The target was Photosystem I P700 chlorophyll a apoprotein A2, from Pseudomonadota.

Target sequence: MLFGNNLDAINHDSRANLERIGRVLREAGLDRLRLEGHTDSYGEPDYNRELSVRRANAVAEVLISAGMRPENLEIRGLGMSKPVADNNTPDGRMENRRVAIIVPVE

Starting binder: SPAEKVFELPMPPLKKQDSPKDKKREGNVTVKLIAEGKEPVSVRVPFNDKVEEKLKKIAKTHLKIKEEYKKKGKINEKLLKEVEKLIKDLAN

Predicted structure:
Amino acid sequence: MLFGNNLDAINHDSRANLERIGRVLREAGLDRLRLEGHTDSYGEPDYNRELSVRRANAVAEVLISAGMRPENLEIRGLGMSKPVADNNTPDGRMENRRVAIIVPVE
Amino acid sequence: SPAEKVFELPMPPLKKQDSPKDKKREGNVTVKLIAEGKEPVSVRVPFNDKVEEKLKKIAKTHLKIKEEYKKKGKINEKLLKEVEKLIKDLAN
């Protein structure tokens, strides 16, 4: 199964940074992660949920290439359901378009 | 949750006309600390070798927090303050 098709959503600089983040986390011993994809409110909700899953998986693929074990990565696609900013403004939509990599304490 | 470190990566829009500012976010990472009973600490920085080096120390300190929580069921407040300070220093 190829995750390469999902990497079109990750720009070149972000991929390089993500590889470095993955190695920093793994080398420090922080190998269990939750990956949450988010979109803005533009587009259909079902499409946005699926897109958010694909983007979280694309992030996971990069972390796996940096040495993370797939079974230690929890994937969640939240689509547009958990905004952190105002979807009625361009700046707010920009803030909502994100993938969060969460390092839980437990 | 007792304490979580969060990295946030920007993603492109579905509509091209929506955000010329998305290109300005290229290469940035947001690092947050969210801890029970404390104000969130959040810093957005261009990712570079200096930031990467600081992140190594932050990650190691966060692991100590996890290990002590696992053993004692409590967050080590001194280590938490250390992580908060290190995150705030990312932009310097």
């Amino acid at each position: 199964m190829l995750f390469g098709n999902n990497l079109d959503a990750i720009n070149h600089d972000s991929r390089a940074n993500l590889e470095r983040i993955g190695r920093v986390l793994r080398e420090a011993g922080l190998d269990r992660l939750r990956l949450e994809g988010h979109t803005d409110s533009y587009g259909e909700p079902d499409y946005n949920r699926e897109l958010s899953v694909r983007r979280a998986n694309a992030v996971a693929e990069v972390l796996i290439s940096a040495g993370m074990r797939p079974e230690n990565l929890e994937i969640r696609g939240l689509g547009m359901s958990k905004p952190v900013a105002d979807n009625n403004t361009p700046d707010g939509r920009m803030e909502n378009r994100r993938v969060a990599i969460i390092v839980p304490v437990e | 949750s007792p304490a979580e470190k969060v990295f946030e990566l920007p993603m492109p829009p579905l509509k091209k006309q929506d955000s010329p500012k998305d290109k300005k976010r290229e290469g940035n990472v947001t690092v947050k600390l969210i801890a029970e009973g404390k104000e969130p600490v959040s810093v957005r920085v261009p990712f570079n070798d200096k930031v990467e080096e600081k992140l190594k120390k932050i990650a190691k300190t966060h692991l100590k927090i996890k290990e002590e929580y696992k053993k004692k069921g409590k967050i080590n407040e001194k280590l938490l303050k250390e992580v908060e300070k290190l995150i705030k220093d990312l932009a310097n």

All structures and binding effects described here were computed, not measured.

The first mutant, A3V/Y69N, changed two binder residues that met target V105, A3 through a backbone hydrogen bond and Y69 through packing. It was predicted to bind far more weakly than its parent, the starting binder. No reliable complex emerged, and neither edit could be singled out.

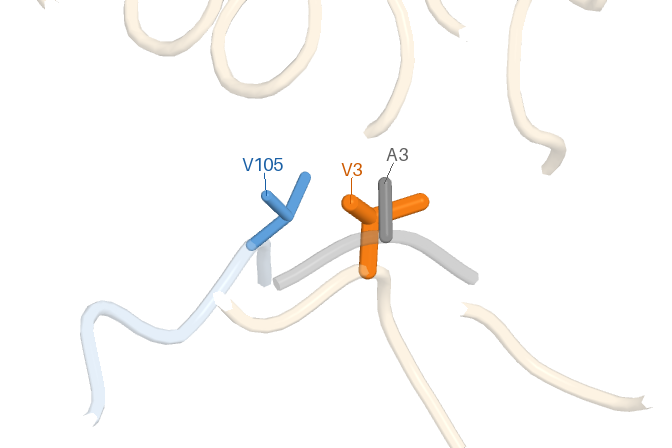
A3V beside target V105, with the old side chain gray, the new one orange and the target blue. Each close-up shows one of several predicted models, with close polar atoms joined by dashes; some don't hold up in repeat predictions, and the text doesn't count them.

In D18K/L63K, lysines replaced a loop aspartate salt-bridged to target R93 and R97 and a helix leucine resting on target G29 and L30. Predicted affinity decreased sharply. The binder could not be placed with confidence; one possible cost was bringing a charge against nonpolar L30.

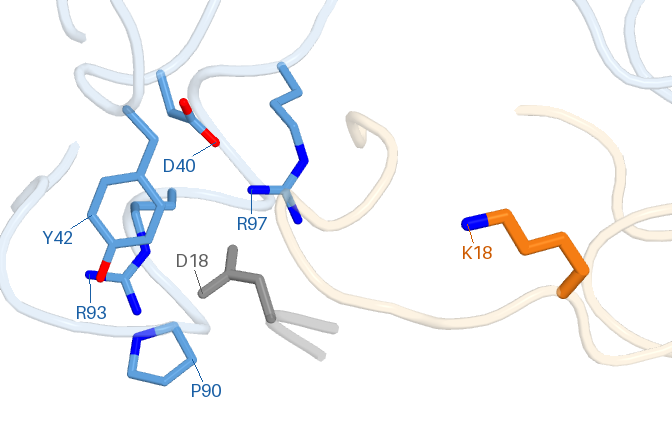
D18K overlaid on the parent's pose, near target D40, R93 and R97.

D18F/F47H altered the same aspartate together with binder F47, which lay against target N17, R20 and I21. By the model, this mutant was much less likely to bind. Its contacts were uncertain, but the smaller, more polar histidine may have covered that helix surface poorly.

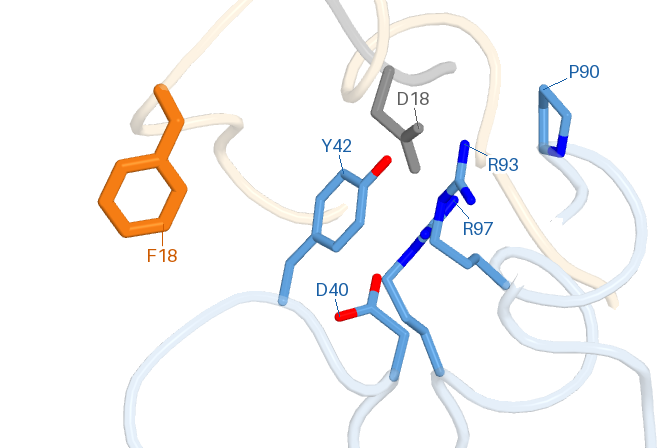
D18F superimposed on the parent complex, with target Y42, R93 and R97.

D18K/D22F replaced two binder aspartates that both paired with target R97. The mutant came out far behind in the prediction, without a dependable pose. Removing both acids may have left the lysine-rich loop too positive for the target's arginines.

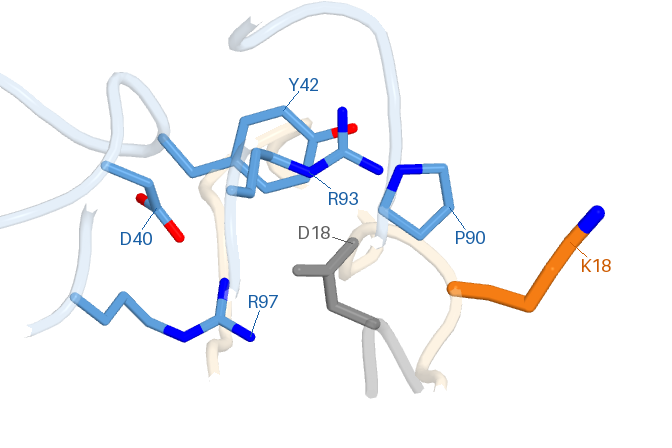
D18K in the parent's pose, among target D40, P90, R93 and R97.

M11Y/E52D edited a loop methionine nestled among target R55, R97, R98 and V99, and a helix glutamate that touched target V24 and paired with R20. Predicted binding was much weaker. No trustworthy structure resulted, though a rigid ring might not fit where methionine bent, and aspartate might fall short of R20.

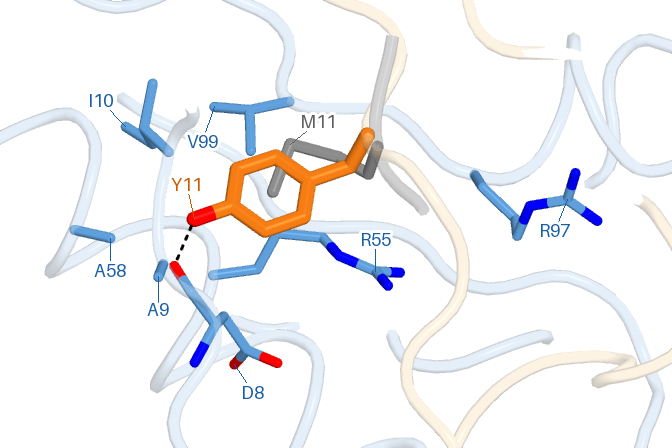
M11Y amid target I10, R55, R97 and V99.

F7I/D49Y changed a residue of the binder's first strand that contacted target I21, L25 and I101, and an aspartate salt-bridged to target R20. Predicted affinity increased, and this mutant became the parent. Binder I7 kept the contact with I21 and the backbone hydrogen bond to I101, while Y49 found no steady partner. Isoleucine favors strands and may have fitted this hydrophobic patch more easily, although the two edits were not separated.

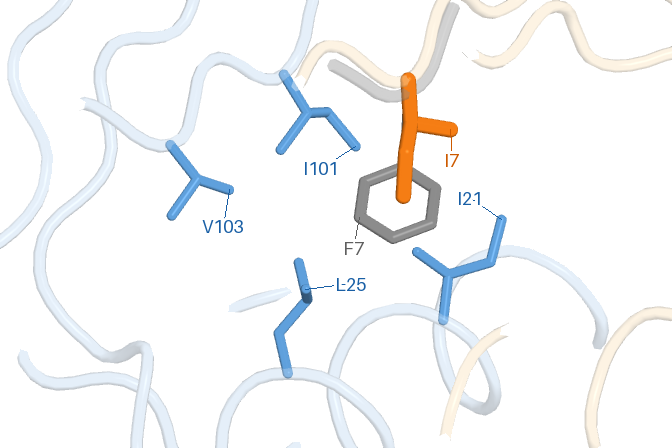
F7I facing target I21, L25, I101 and V103.

G27P/F47I replaced a helix glycine with no lasting target contact and the phenylalanine lying on target N17, R20 and I21. The mutant fell far behind the new parent in the prediction, and its placement was unresolved. Proline could have disrupted the binder's helix, or isoleucine could have been a poor substitute for a flat ring.

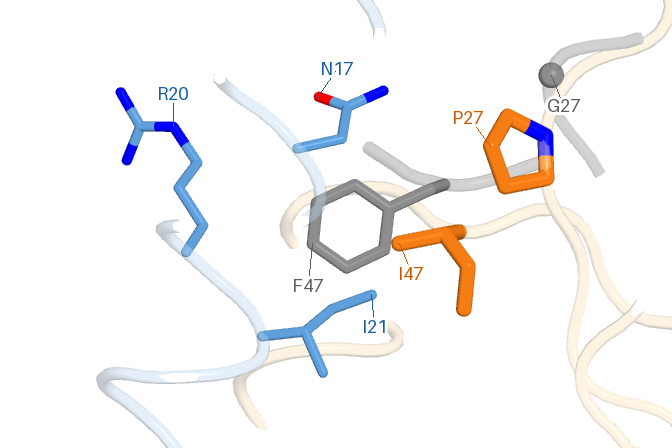
F47I and G27P laid onto the parent's pose, with target N17, R20 and I21.

I7Y/D18Y put tyrosines in place of the isoleucine on target I21 and the aspartate paired with target R93 and R97. The model made binding much less likely and offered no convincing complex. Since both phenylalanine and isoleucine had been accommodated at binder position 7, a hydroxyl in that nonpolar patch was a plausible liability.

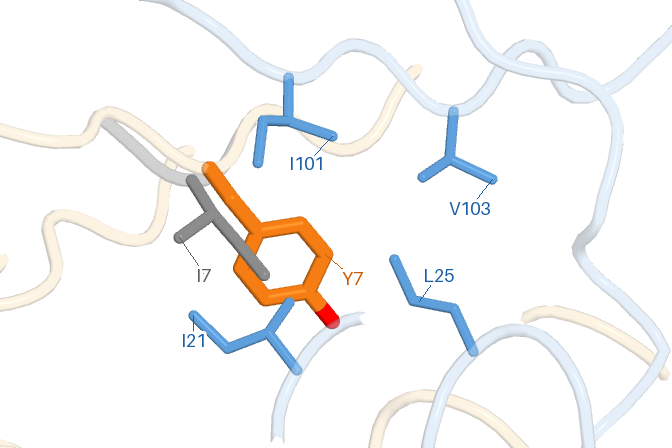
I7Y next to target I21, L25 and I101.

S1A/L63K changed the binder's first residue, hydrogen-bonded to the backbone of target V105, and the leucine touching target L30. Predicted affinity dropped steeply, leaving no reliable contacts to inspect. A second large loss involving L63K suggested a need for a nonpolar side chain there, though the edit was never made alone.

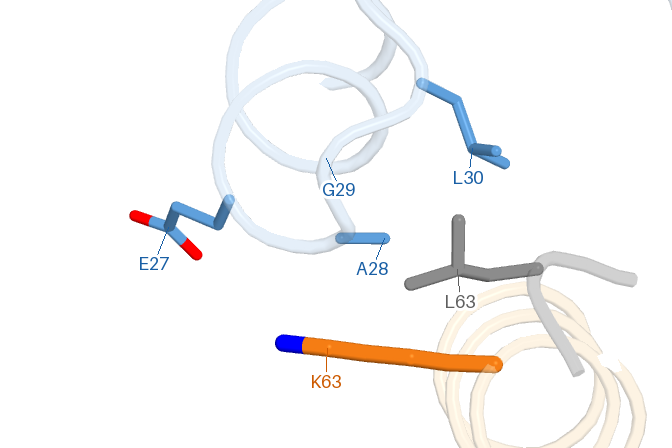
L63K beside target A28, G29 and L30.

In L14H/R44K, the original leucine leaned on target Y47 and the arginine formed a salt bridge with target E95. The mutant was predicted to bind much more weakly, in no well-defined orientation. Histidine may have spoiled a hydrophobic contact, while lysine kept arginine's charge but not its hydrogen-bonding geometry.

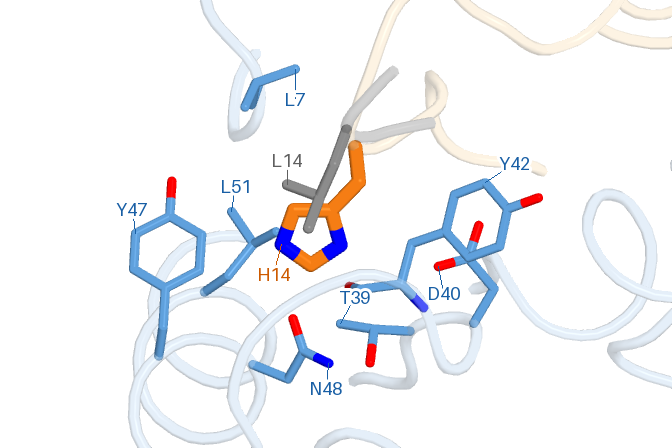
L14H near target Y42, Y47 and L51.

A3L/P12Y replaced the alanine backbone-bonded to target V105 and a proline that touched target F3 and L7 and hydrogen-bonded through its backbone to R55. Predicted affinity was essentially unchanged, so the parent stayed. Binder L3 kept the backbone bond and added packing against V105, whereas Y12 only grazed target N11. Small gains and losses may have cancelled.

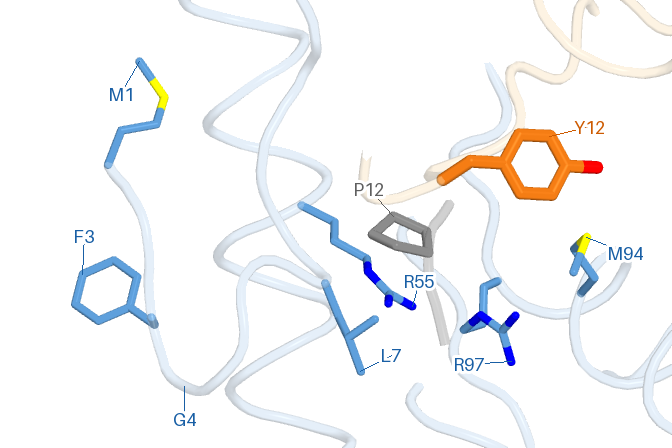
P12Y with target F3, L7 and R55.

P12L/D18I changed that proline again, along with the aspartate bridging target R93 and R97. It came out level in the prediction and was not kept. Binder L12 merely brushed target N11 and R55, and I18 made no steady contact, but binder K21 gained a salt bridge to target D91. The D18 bridges thus seemed dispensable here, perhaps because other polar contacts could compensate.

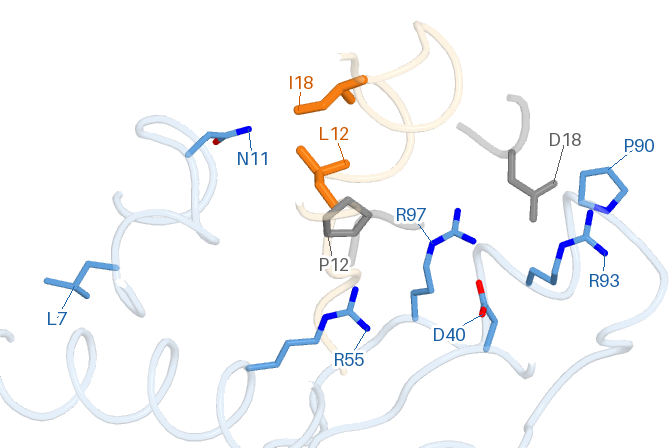
P12L and D18I with target N11, R55, R93 and R97.

P2K/P12E exchanged two binder prolines for charged residues, the first lying against target E106 and the second against target F3 and L7. Binding became far less likely, by the model. Without a credible pose the cause remained open; position 12 had accepted uncharged replacements, so the new acid or the change at position 2 was suspect.

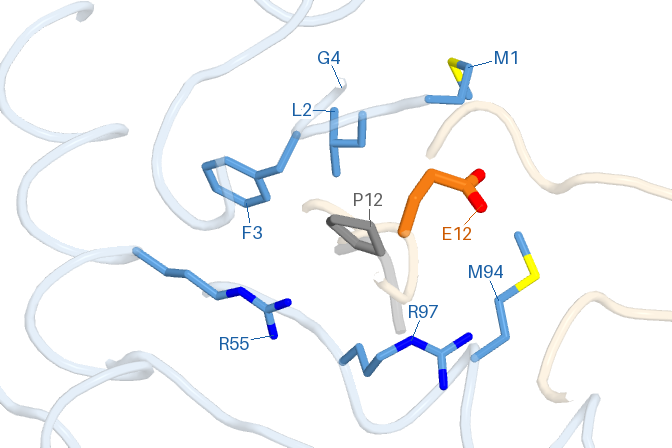
P12E near target F3, R55 and R97.

K5L/L9I edited two residues of the binder's first strand, the lysine contacting target V103 and the leucine contacting target L18 and V59. This mutant was predicted to bind more tightly and became the parent. Both positions kept their backbone bonds, to target V103 and V99 respectively. Binder I9 now touched target L18 and I101, and binder I7 reached target L25. A branched, strand-favoring residue may have seated the strand better, although K5L could also have contributed.

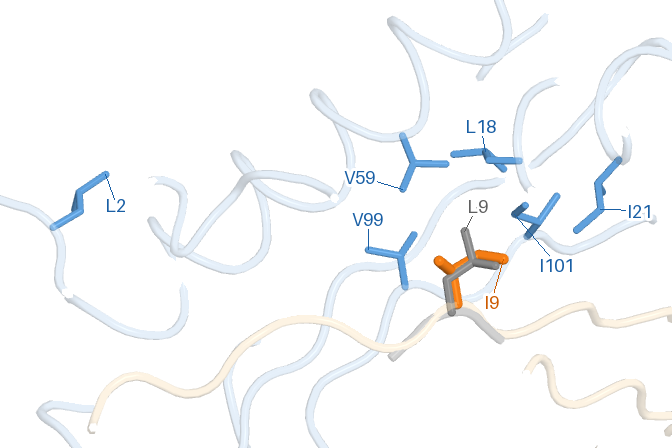
L9I among target L18, V59, V99 and I101.

E4R/Y69W reversed the charge of a glutamate paired with target R34 and enlarged the ring lying on target V105 and E106. The prediction hardly moved, and the parent was retained. Binder R4 still touched target I102 despite the like charge of R34 nearby, and W69 kept tyrosine's partners. The lost salt bridge apparently mattered little.

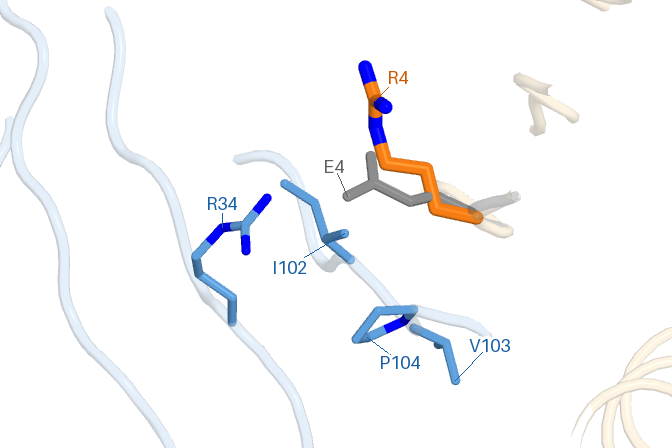
E4R beside target R34, I102 and P104.

D18K/Y49D removed the acid paired with target R93 and R97 and restored aspartate where tyrosine now packed and hydrogen-bonded with target R20. The mutant was about as likely to bind as the parent, by the model, and was set aside. Binder K18 had no stable partner, but binder D49 paired with R20 and D22 with R97. D22 may have covered for D18, which was impossible in D18K/D22F.

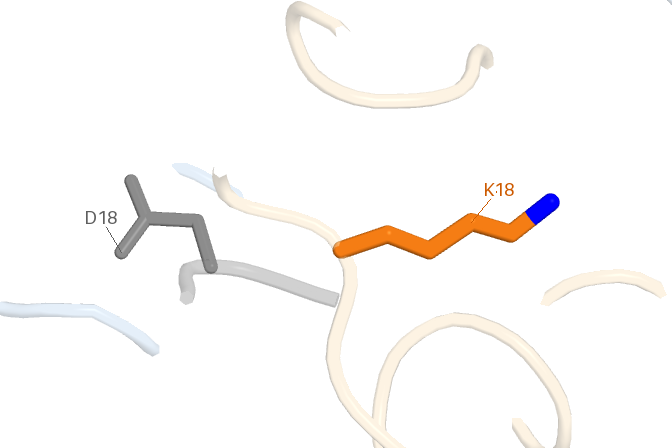
D18K with the parent laid onto the mutant's pose, and no target residue near enough to draw.

S1D/I9V changed the serine bonded to the backbone of target V105 and E106 and shortened the isoleucine touching target L18 and I101. Predicted affinity held steady, and neither edit was carried forward. Binder D1 preserved the hydrogen bonds, while V9 lost I101 but kept L18 and its backbone pairing. A smaller branched side chain seemed sufficient.

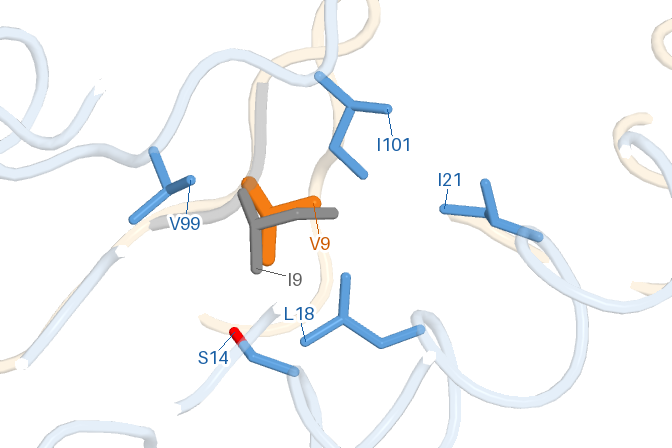
I9V facing target L18, V99 and I101.

E4Y/V6W introduced aromatics at two binder positions touching target I102, the first also paired with target R34. It finished even with the parent in the prediction and was not adopted. Binder Y4 lay on target I102 and P104, and W6 on A100 and I102, while binder I9 lost its packing against target L18 and I101. This face of the strand appeared to have room for bulk, possibly at some cost to the opposite face.

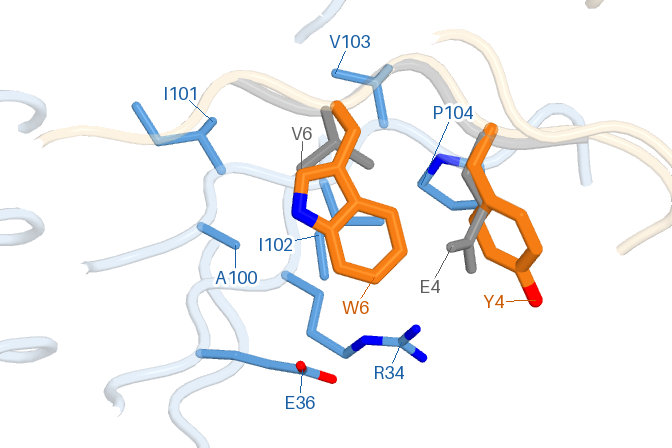
E4Y and V6W over target R34, A100, I102 and P104.

R25Y/Y69K replaced an arginine that paired with target D91 and touched M94, and the tyrosine on target V105 and E106. Predicted binding was about the same, leaving the parent in place. Binder Y25 retained the M94 contact, and K69 formed a salt bridge with E106, which may have offset the lost interactions.

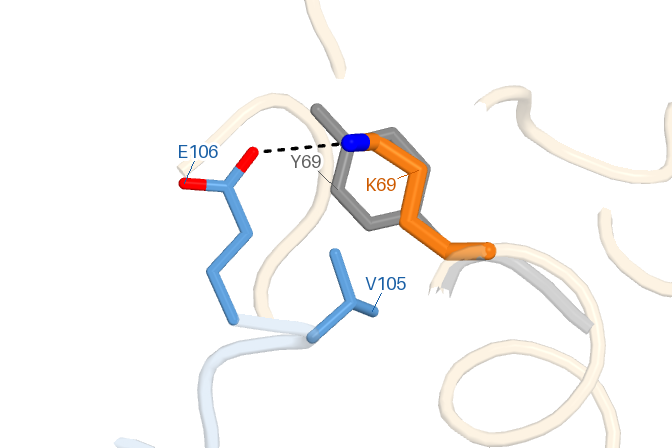
Y69K beside target V105 and E106.

The best design carried K5L/F7I/L9I/D49Y and was predicted to bind far more tightly than the starting binder, with a confidently modelled interface.

Final binder: SPAELVIEIPMPPLKKQDSPKDKKREGNVTVKLIAEGKEPVSVRVPFNYKVEEKLKKIAKTHLKIKEEYKKKGKINEKLLKEVEKLIKDLAN

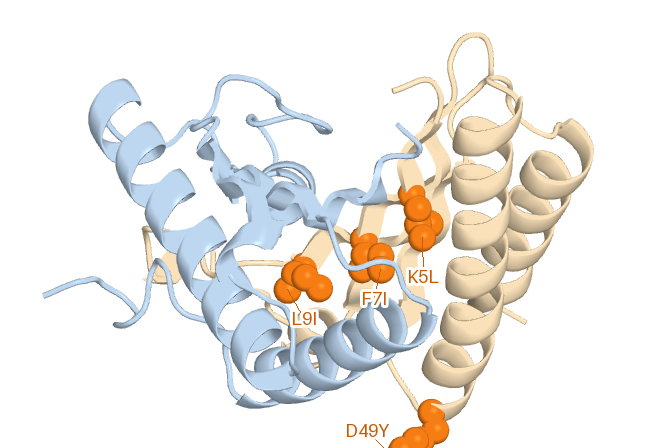
The final complex, with the target pale blue, the binder pale orange and side chains differing from the start as orange spheres.

The predictions favored a binder strand whose positions 3, 5, 7 and 9 paired through the backbone with target V105, V103, I101 and V99. Branched hydrophobic side chains at binder positions 7 and 9 suited the patch formed by target L18, I21, L25 and I101, though each arrived with a second edit. Around that strand, the best design kept a flexible M11 against target R55 and V99, a nonpolar L14 on target Y47, an aromatic F47 on target I21 and a nonpolar L63 on target L30. Binder positions 4 and 6 accepted large side chains, 69 accepted tryptophan or lysine, and several salt bridges appeared exchangeable.

The changes to avoid, all inferred from paired edits, were chiefly tyrosine at binder position 7 or 11, histidine at 14, loss of phenylalanine at 47, lysine at 63, proline in the first helix, charges at both 2 and 12, and removal of both loop acids facing target R97.